The target is a VapC family toxin from a type II toxin-antitoxin system of Micrococcales. Its binding site is largely helical, with nonpolar side chains flanked by charged ones.

Target sequence: MIVLDTNVVSEPLSRVPDQNVLRWIAEHATDLAITSITVAELRFGVQRMTEGRRRDHLAAAVHDLIVGAAERILPFDAEAADTAGRLRARRESVGRLVSAEDTMIAAICLAGGHALATRNTRDFDDAGVELHNPWAD

Starting minibinder, 70 residues: MIKLDIDFEKESKEEIAKKLREGIKEAKKDRLAGPGFLAALIAALMNPKIPKEKKEKIKEYLEKVIKIFQ

Predicted structure:
Amino acid sequence: MIVLDTNVVSEPLSRVPDQNVLRWIAEHATDLAITSITVAELRFGVQRMTEGRRRDHLAAAVHDLIVGAAERILPFDAEAADTAGRLRARRESVGRLVSAEDTMIAAICLAGGHALATRNTRDFDDAGVELHNPWAD
Amino acid sequence: MIKLDIDFEKESKEEIAKKLREGIKEAKKDRLAGPGFLAALIAALMNPKIPKEKKEKIKEYLEKVIKIFQ
């Protein structure tokens, strides 16, 4: 499968989404997955917004995404967690700056043999994961 | 806000198409409703329990929704 990072999943939720990204998502939709890490990040992003109509609409959108994609939400399980620890240690040993969330998402992909869709392919080019950039492709 | 009460697994392809047309009309009227509609369609396409023929209908309407953002 192709796992979407949080930025890719967020594009349909933006005020003016990139048309090429939306079409890329539509073309690959039957092969897509998201992670439980992305679910947490989306919920955090909504809950921290100022109360109002936009927050209400995005909360409903995130809810619908979670419910509709439930079979395609990949867990951060023990195998992924072990992989994340190994990946973090390797990246630290070469001095690469690492987001904990990005490391966990990459580890889910690596442990499960999935590709990753991200805007920032350079952040992951050392992770041993097949990469897609919906903005460039 | 679009209130799309669509059960993609249970509803017929024809019932889904009718509700998708209604959702497109609402998304054209209220641009805040577009993101939720997109998210619901993408999530439905990702769901392996939904038959291919329904997914083909969803993809048809997804292209129409994308054009609303042009």

The binder meets the site through its second and third helices and several loop residues. All structures and outcomes here are computed predictions, untested by experiment. Each mutant is made from the best design so far, the incumbent, and compared with it.

## Mutant 1: D30T, A43E, L62W

Binder D30 forms a salt bridge with target R53, A43 lies against target L65 and G68, and L62 meets target A26. What happens when all three change?

Result: The mutant ranks far worse, with no reliable placement on the target. Glutamate may be too large and polar beside target L65, but the substitutions cannot be judged separately.

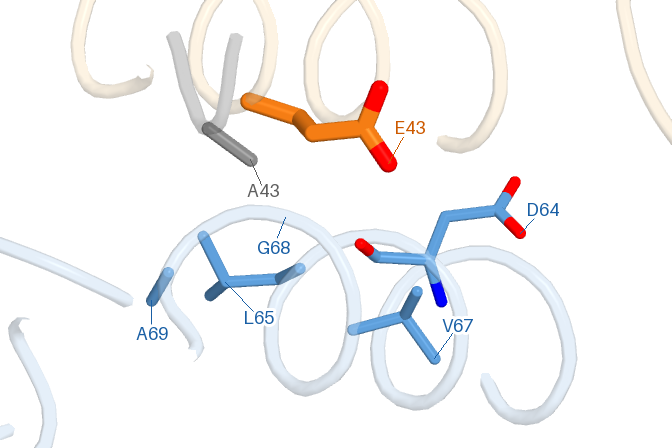
A43E near target L65 and G68, with the old side chain gray, the new one orange and target residues blue. The close-ups each come from a single predicted structure, whose polar contacts are dashed; some don't hold up in repeat predictions, and the text doesn't count them.

## Mutant 2: I42P

In binder helix 2, I42 rests against target P12 and I25. How does proline fare here?

Result: The modelled interaction gets weaker. Proline keeps only target I25, while binder A39 loses target A61 and binder M46 loses target A33. Lacking a backbone NH, proline probably disturbs the helix.

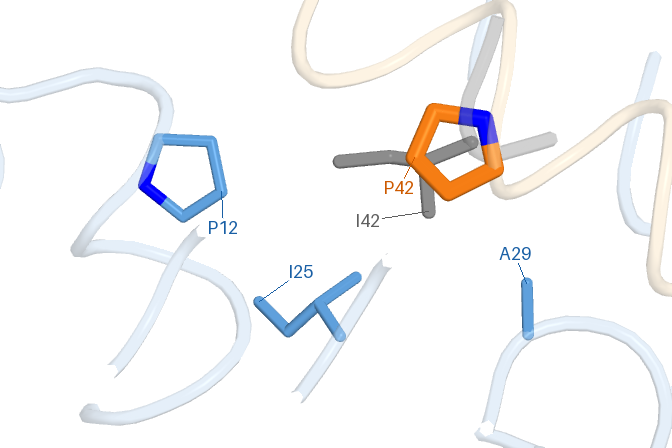
I42P beside target P12, I25 and A29.

## Mutant 3: I42L, A43R, L45Y

Along helix 2, binder I42 meets target P12 and I25, A43 meets target L65 and G68, and L45 meets target A29. What do leucine, arginine and tyrosine do in their places?

Result: The ranking is far worse, and no dependable complex emerges. Arginine may crowd position 43, as glutamate might, though neither is tested alone.

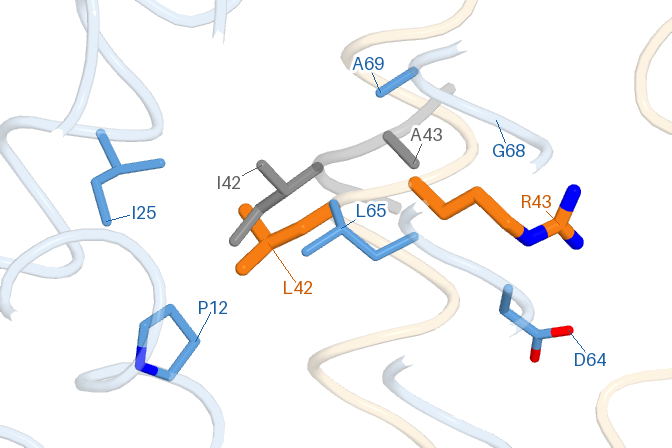
A43R and I42L with target P12, I25, L65 and G68.

## Mutant 4: N47E

Binder loop residue N47 only grazes target G68. Does a negative charge matter here?

Result: This mutant ranks worse. Glutamate brushes target G68 and E71, so repulsion between like charges is a plausible cause.

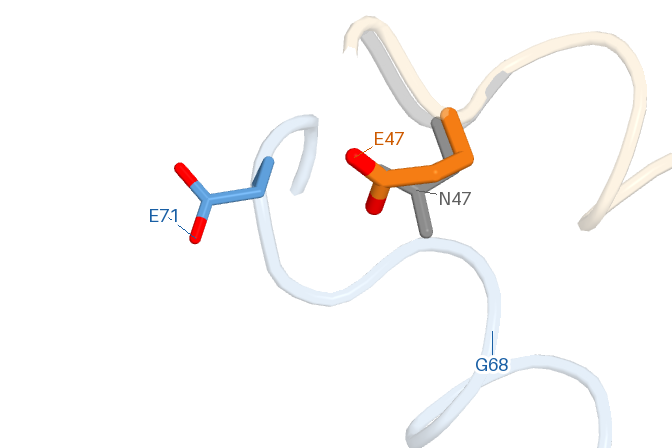
N47E near target G68 and E71.

## Mutant 5: L62F

In binder helix 3, L62 contacts target A26. What does an aromatic ring change?

Result: The modelled interaction gets stronger, and L62F is carried forward. Phenylalanine reaches target L22 as well as A26, probably covering more nonpolar surface. Elsewhere, binder P35, A43 and L45 gain target L58, A69 and A26, respectively.

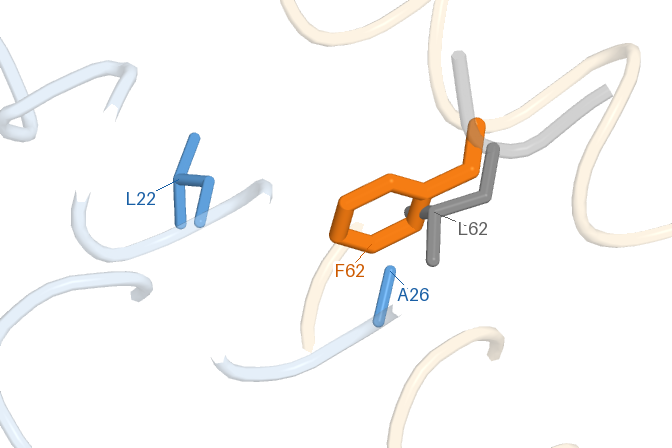
L62F beside target L22 and A26.

## Mutant 6: M1I, D30Q, E63Y

Binder M1 touches target H57, while binder D30 and E63 form salt bridges with target R53 and R23. How does replacing all three turn out?

Result: It ranks worse than the incumbent. Binder I1 keeps target H57 and binder Y63 finds target A26, but both salt bridges vanish, and binder L32 loses contacts around target R53. New hydrogen bonds elsewhere apparently fail to offset these losses.

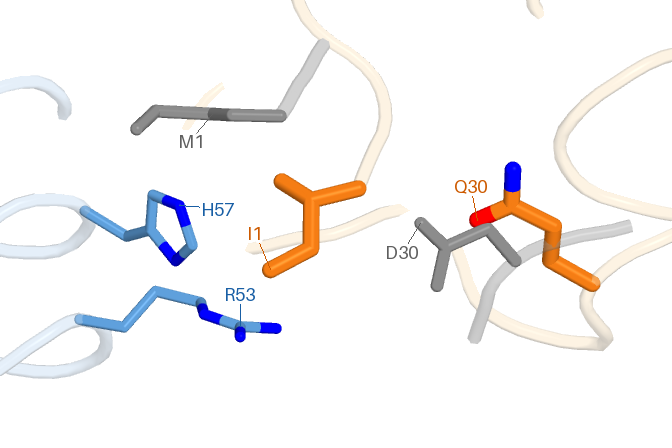
M1I and D30Q near target R53 and H57, with the old binder laid onto the new pose.

## Mutant 7: P35L

Binder P35, early in helix 2, sits against target L13 and L58. Is leucine any different?

Result: The ranking is about the same, so proline stays. Leucine holds only target L13. Binder R31 gains a hydrogen bond to the backbone of target R15, while binder L32 loses one to target H57 and binder M46 leaves target R72, perhaps an even trade.

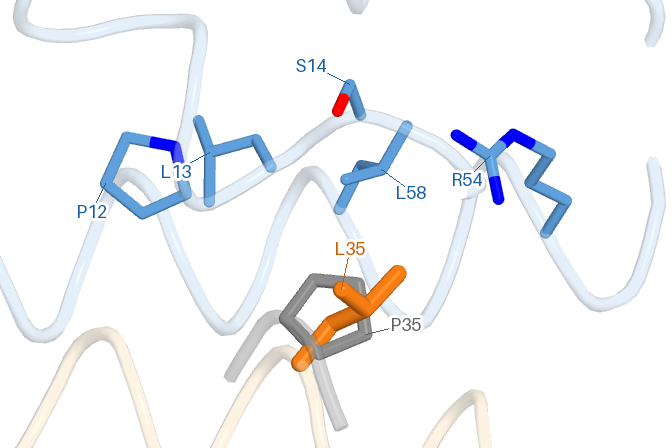
P35L with target L13 and L58.

## Mutant 8: K3A

Near the binder's N terminus, K3 has no lasting contact with the target. What follows from shortening it to alanine?

Result: The mutant ranks better and becomes the incumbent. Binder I2 and A3 form backbone hydrogen bonds to target D64, and binder M1 and I2 settle against target D64 and H63, respectively. Removing the long lysine may let this segment lie closer.

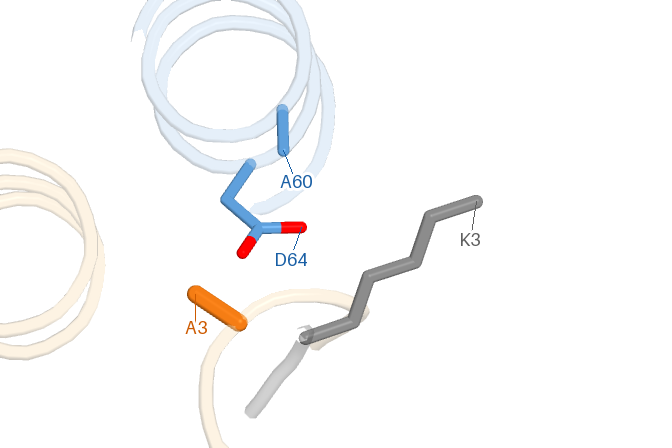
K3A near target A60 and D64.

## Mutant 9: F62L

Binder F62 spans target L22 and A26. With K3A in place, what does returning to leucine do?

Result: The modelled interaction weakens. Leucine reaches only target A26, and binder I66 loses its packing against target Q19. This supports the idea that the ring's reach matters.

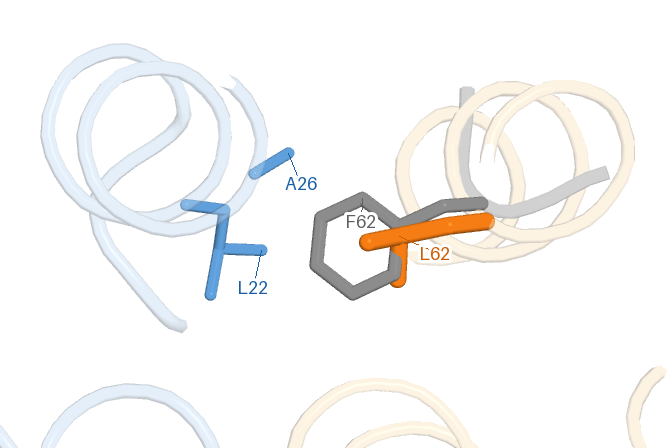
F62L beside target L22 and A26.

## Mutant 10: A33L, A39L, A43G

In binder helix 2, A33 skims target H57, A39 touches target A61, and A43 meets target L65 and G68. What if the first two grow and the third shrinks?

Result: The design ranks better, and all three substitutions are kept. Binder L39 contacts target L13, A61, V62 and L65, while binder L33 lies against target H57 and makes a backbone hydrogen bond to it. Binder G43 makes only light contact, but its neighbours A40, I42 and N47 gain packing, although binder L32, P35 and L38 lose some. Leucine 39 may fill a nonpolar hollow while glycine lets the helix approach, but no substitution is isolated.

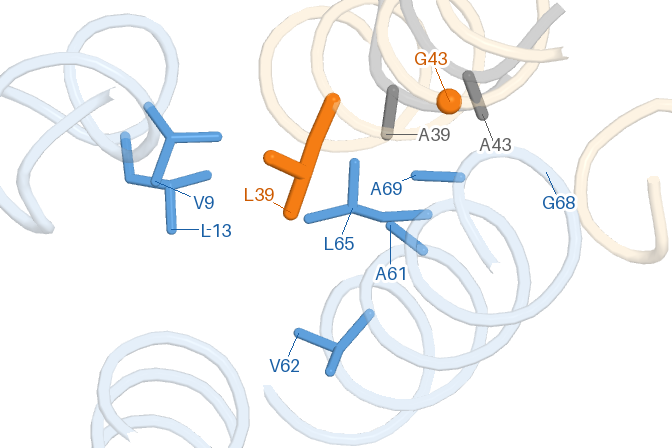
A39L and A43G with target L13, A61, V62, L65 and G68.

## Mutant 11: Q70N

The binder's C-terminal Q70 lies against target Q19 and hydrogen-bonds to it. Does the amide's length matter?

Result: The modelled interaction is essentially unchanged, and Q70 stays. Asparagine gives up the packing but keeps the hydrogen bond, which may suffice.

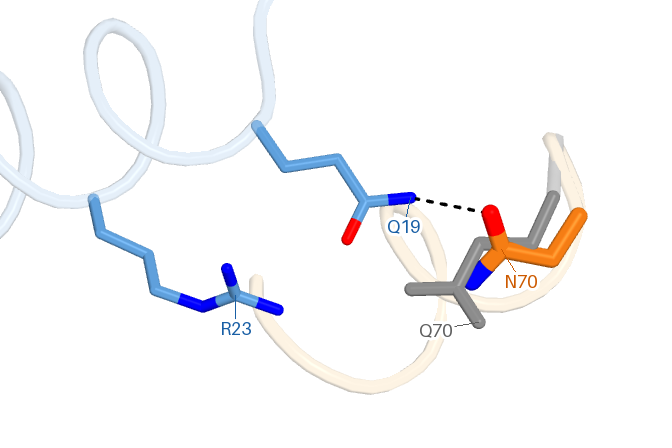
Q70N near target Q19 and R23.

## Mutant 12: L45I

Binder L45 now contacts target A26. How does its isomer compare?

Result: Isoleucine ranks worse. It meets target A29 instead of A26, while binder I2 gains target A60. Branching nearer the backbone may suit this helical position less well, though the contacts leave the cause unclear.

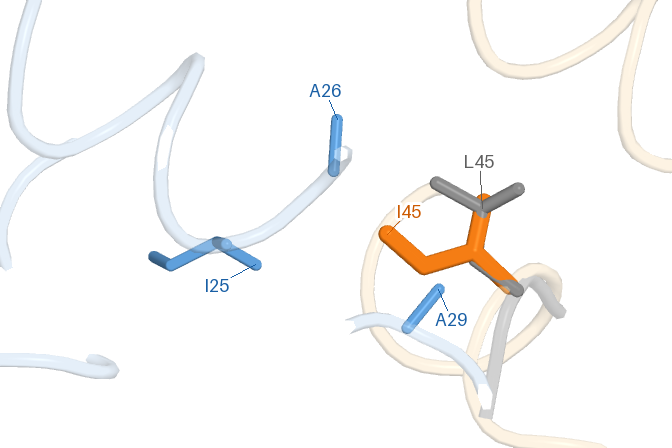
L45I beside target I25, A26 and A29.

## Mutant 13: F69Y

In the incumbent, F69 of helix 3 makes no persistent target contact. What does adding a hydroxyl do?

Result: The ranking holds about level, and F69 remains. Tyrosine also stays clear of the target, which probably explains this, although binder Q70 loses packing against target Q19.

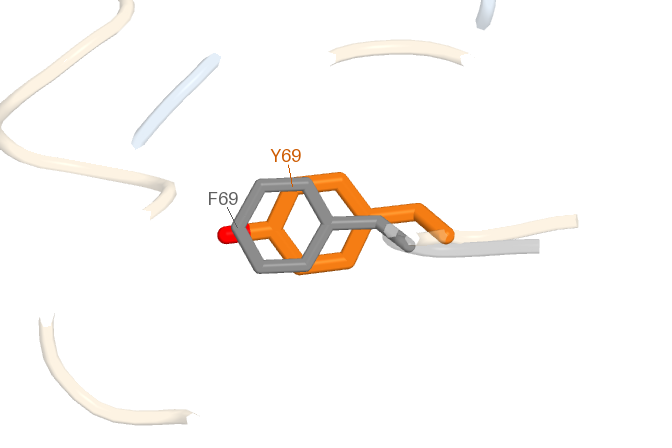
F69Y, with no target residue close enough to draw.

## Mutant 14: I42F

Binder I42 now touches target P12, I25 and L65. How does a larger nonpolar side chain fare?

Result: The modelled interaction gets weaker. The ring keeps target I25 but trades target P12 and L65 for L4, V9 and L32, and binder L45 loses target A26. Despite some gains elsewhere, the bulk may shift helix 2 from its preferred fit.

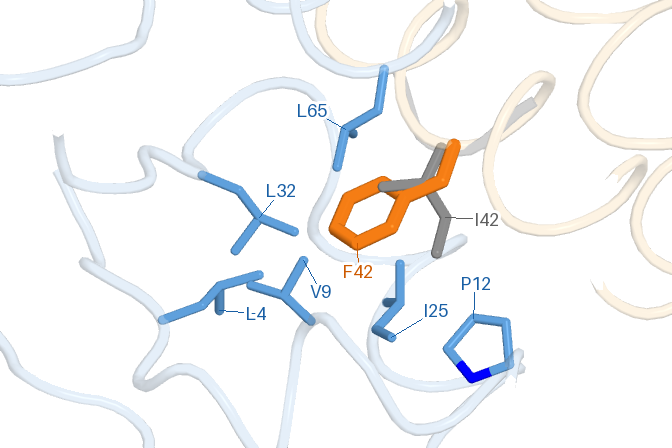
I42F among target L4, V9, P12, I25, L32 and L65.

## Mutant 15: F37Y

Binder F37, in helix 2, leans on target H57. What changes with tyrosine?

Result: The two rank about equally, so F37 stays. The ring still meets target H57, and the hydroxyl appears to add little.

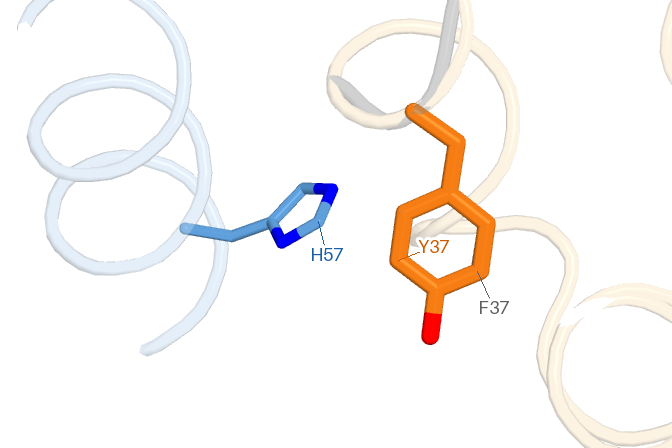
F37Y beside target H57.

## Mutant 16: G36S

Binder G36, in helix 2, lightly brushes target H57, L58 and A61. What does a small polar side chain do there?

Result: The modelled interaction is much the same, and G36 is retained. Serine contacts target H57 and hydrogen-bonds to its backbone, but binder L33 loses its own bond to that residue, so the effects may cancel.

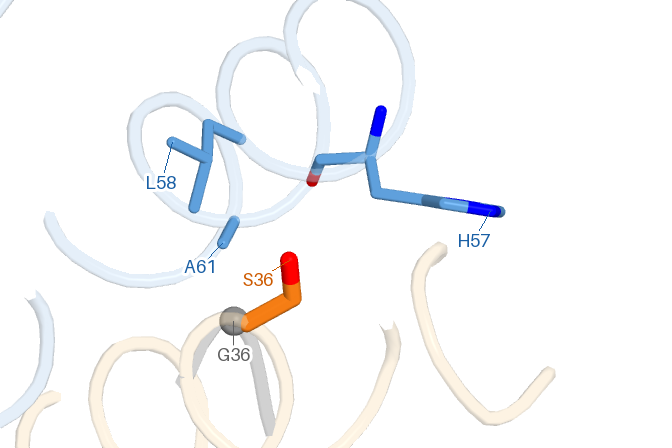
G36S with target H57, L58 and A61.

## What the predictions favor

The best design is mutant 10, which carries K3A, A33L, A39L, A43G and L62F and ranks far better than the start.

Final sequence: MIALDIDFEKESKEEIAKKLREGIKEAKKDRLLGPGFLLALIGALMNPKIPKEKKEKIKEYFEKVIKIFQ

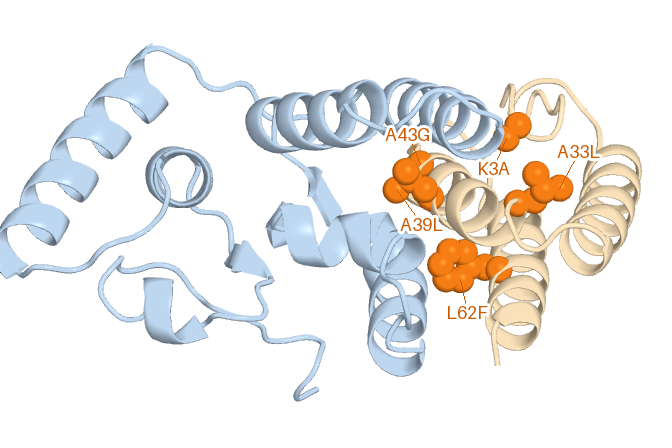
The final complex, with the target pale blue, the binder pale orange and side chains that differ from the start as orange spheres.

The predictions favor a nonpolar interface with carefully sized side chains. On binder helix 2, that means leucine at 39 facing target L13, A61, V62 and L65, isoleucine at 42, leucine at 45 and a very small residue at 43, though the evidence for 39 and 43 comes from combined substitutions. Binder L33 and M46 extend this surface, and on helix 3, phenylalanine at 62 spans target L22 and A26.

Around this core, the favored design pairs binder D30, K49 and E63 with target R53, E71 and R23, and has alanine at 3, with the N-terminal backbone bonded to target D64. The predictions argue against proline or phenylalanine at binder position 42, isoleucine at 45 and glutamate at 47. Less certainly, they also disfavor long charged side chains at 43 and removing the acids at 30 and 63.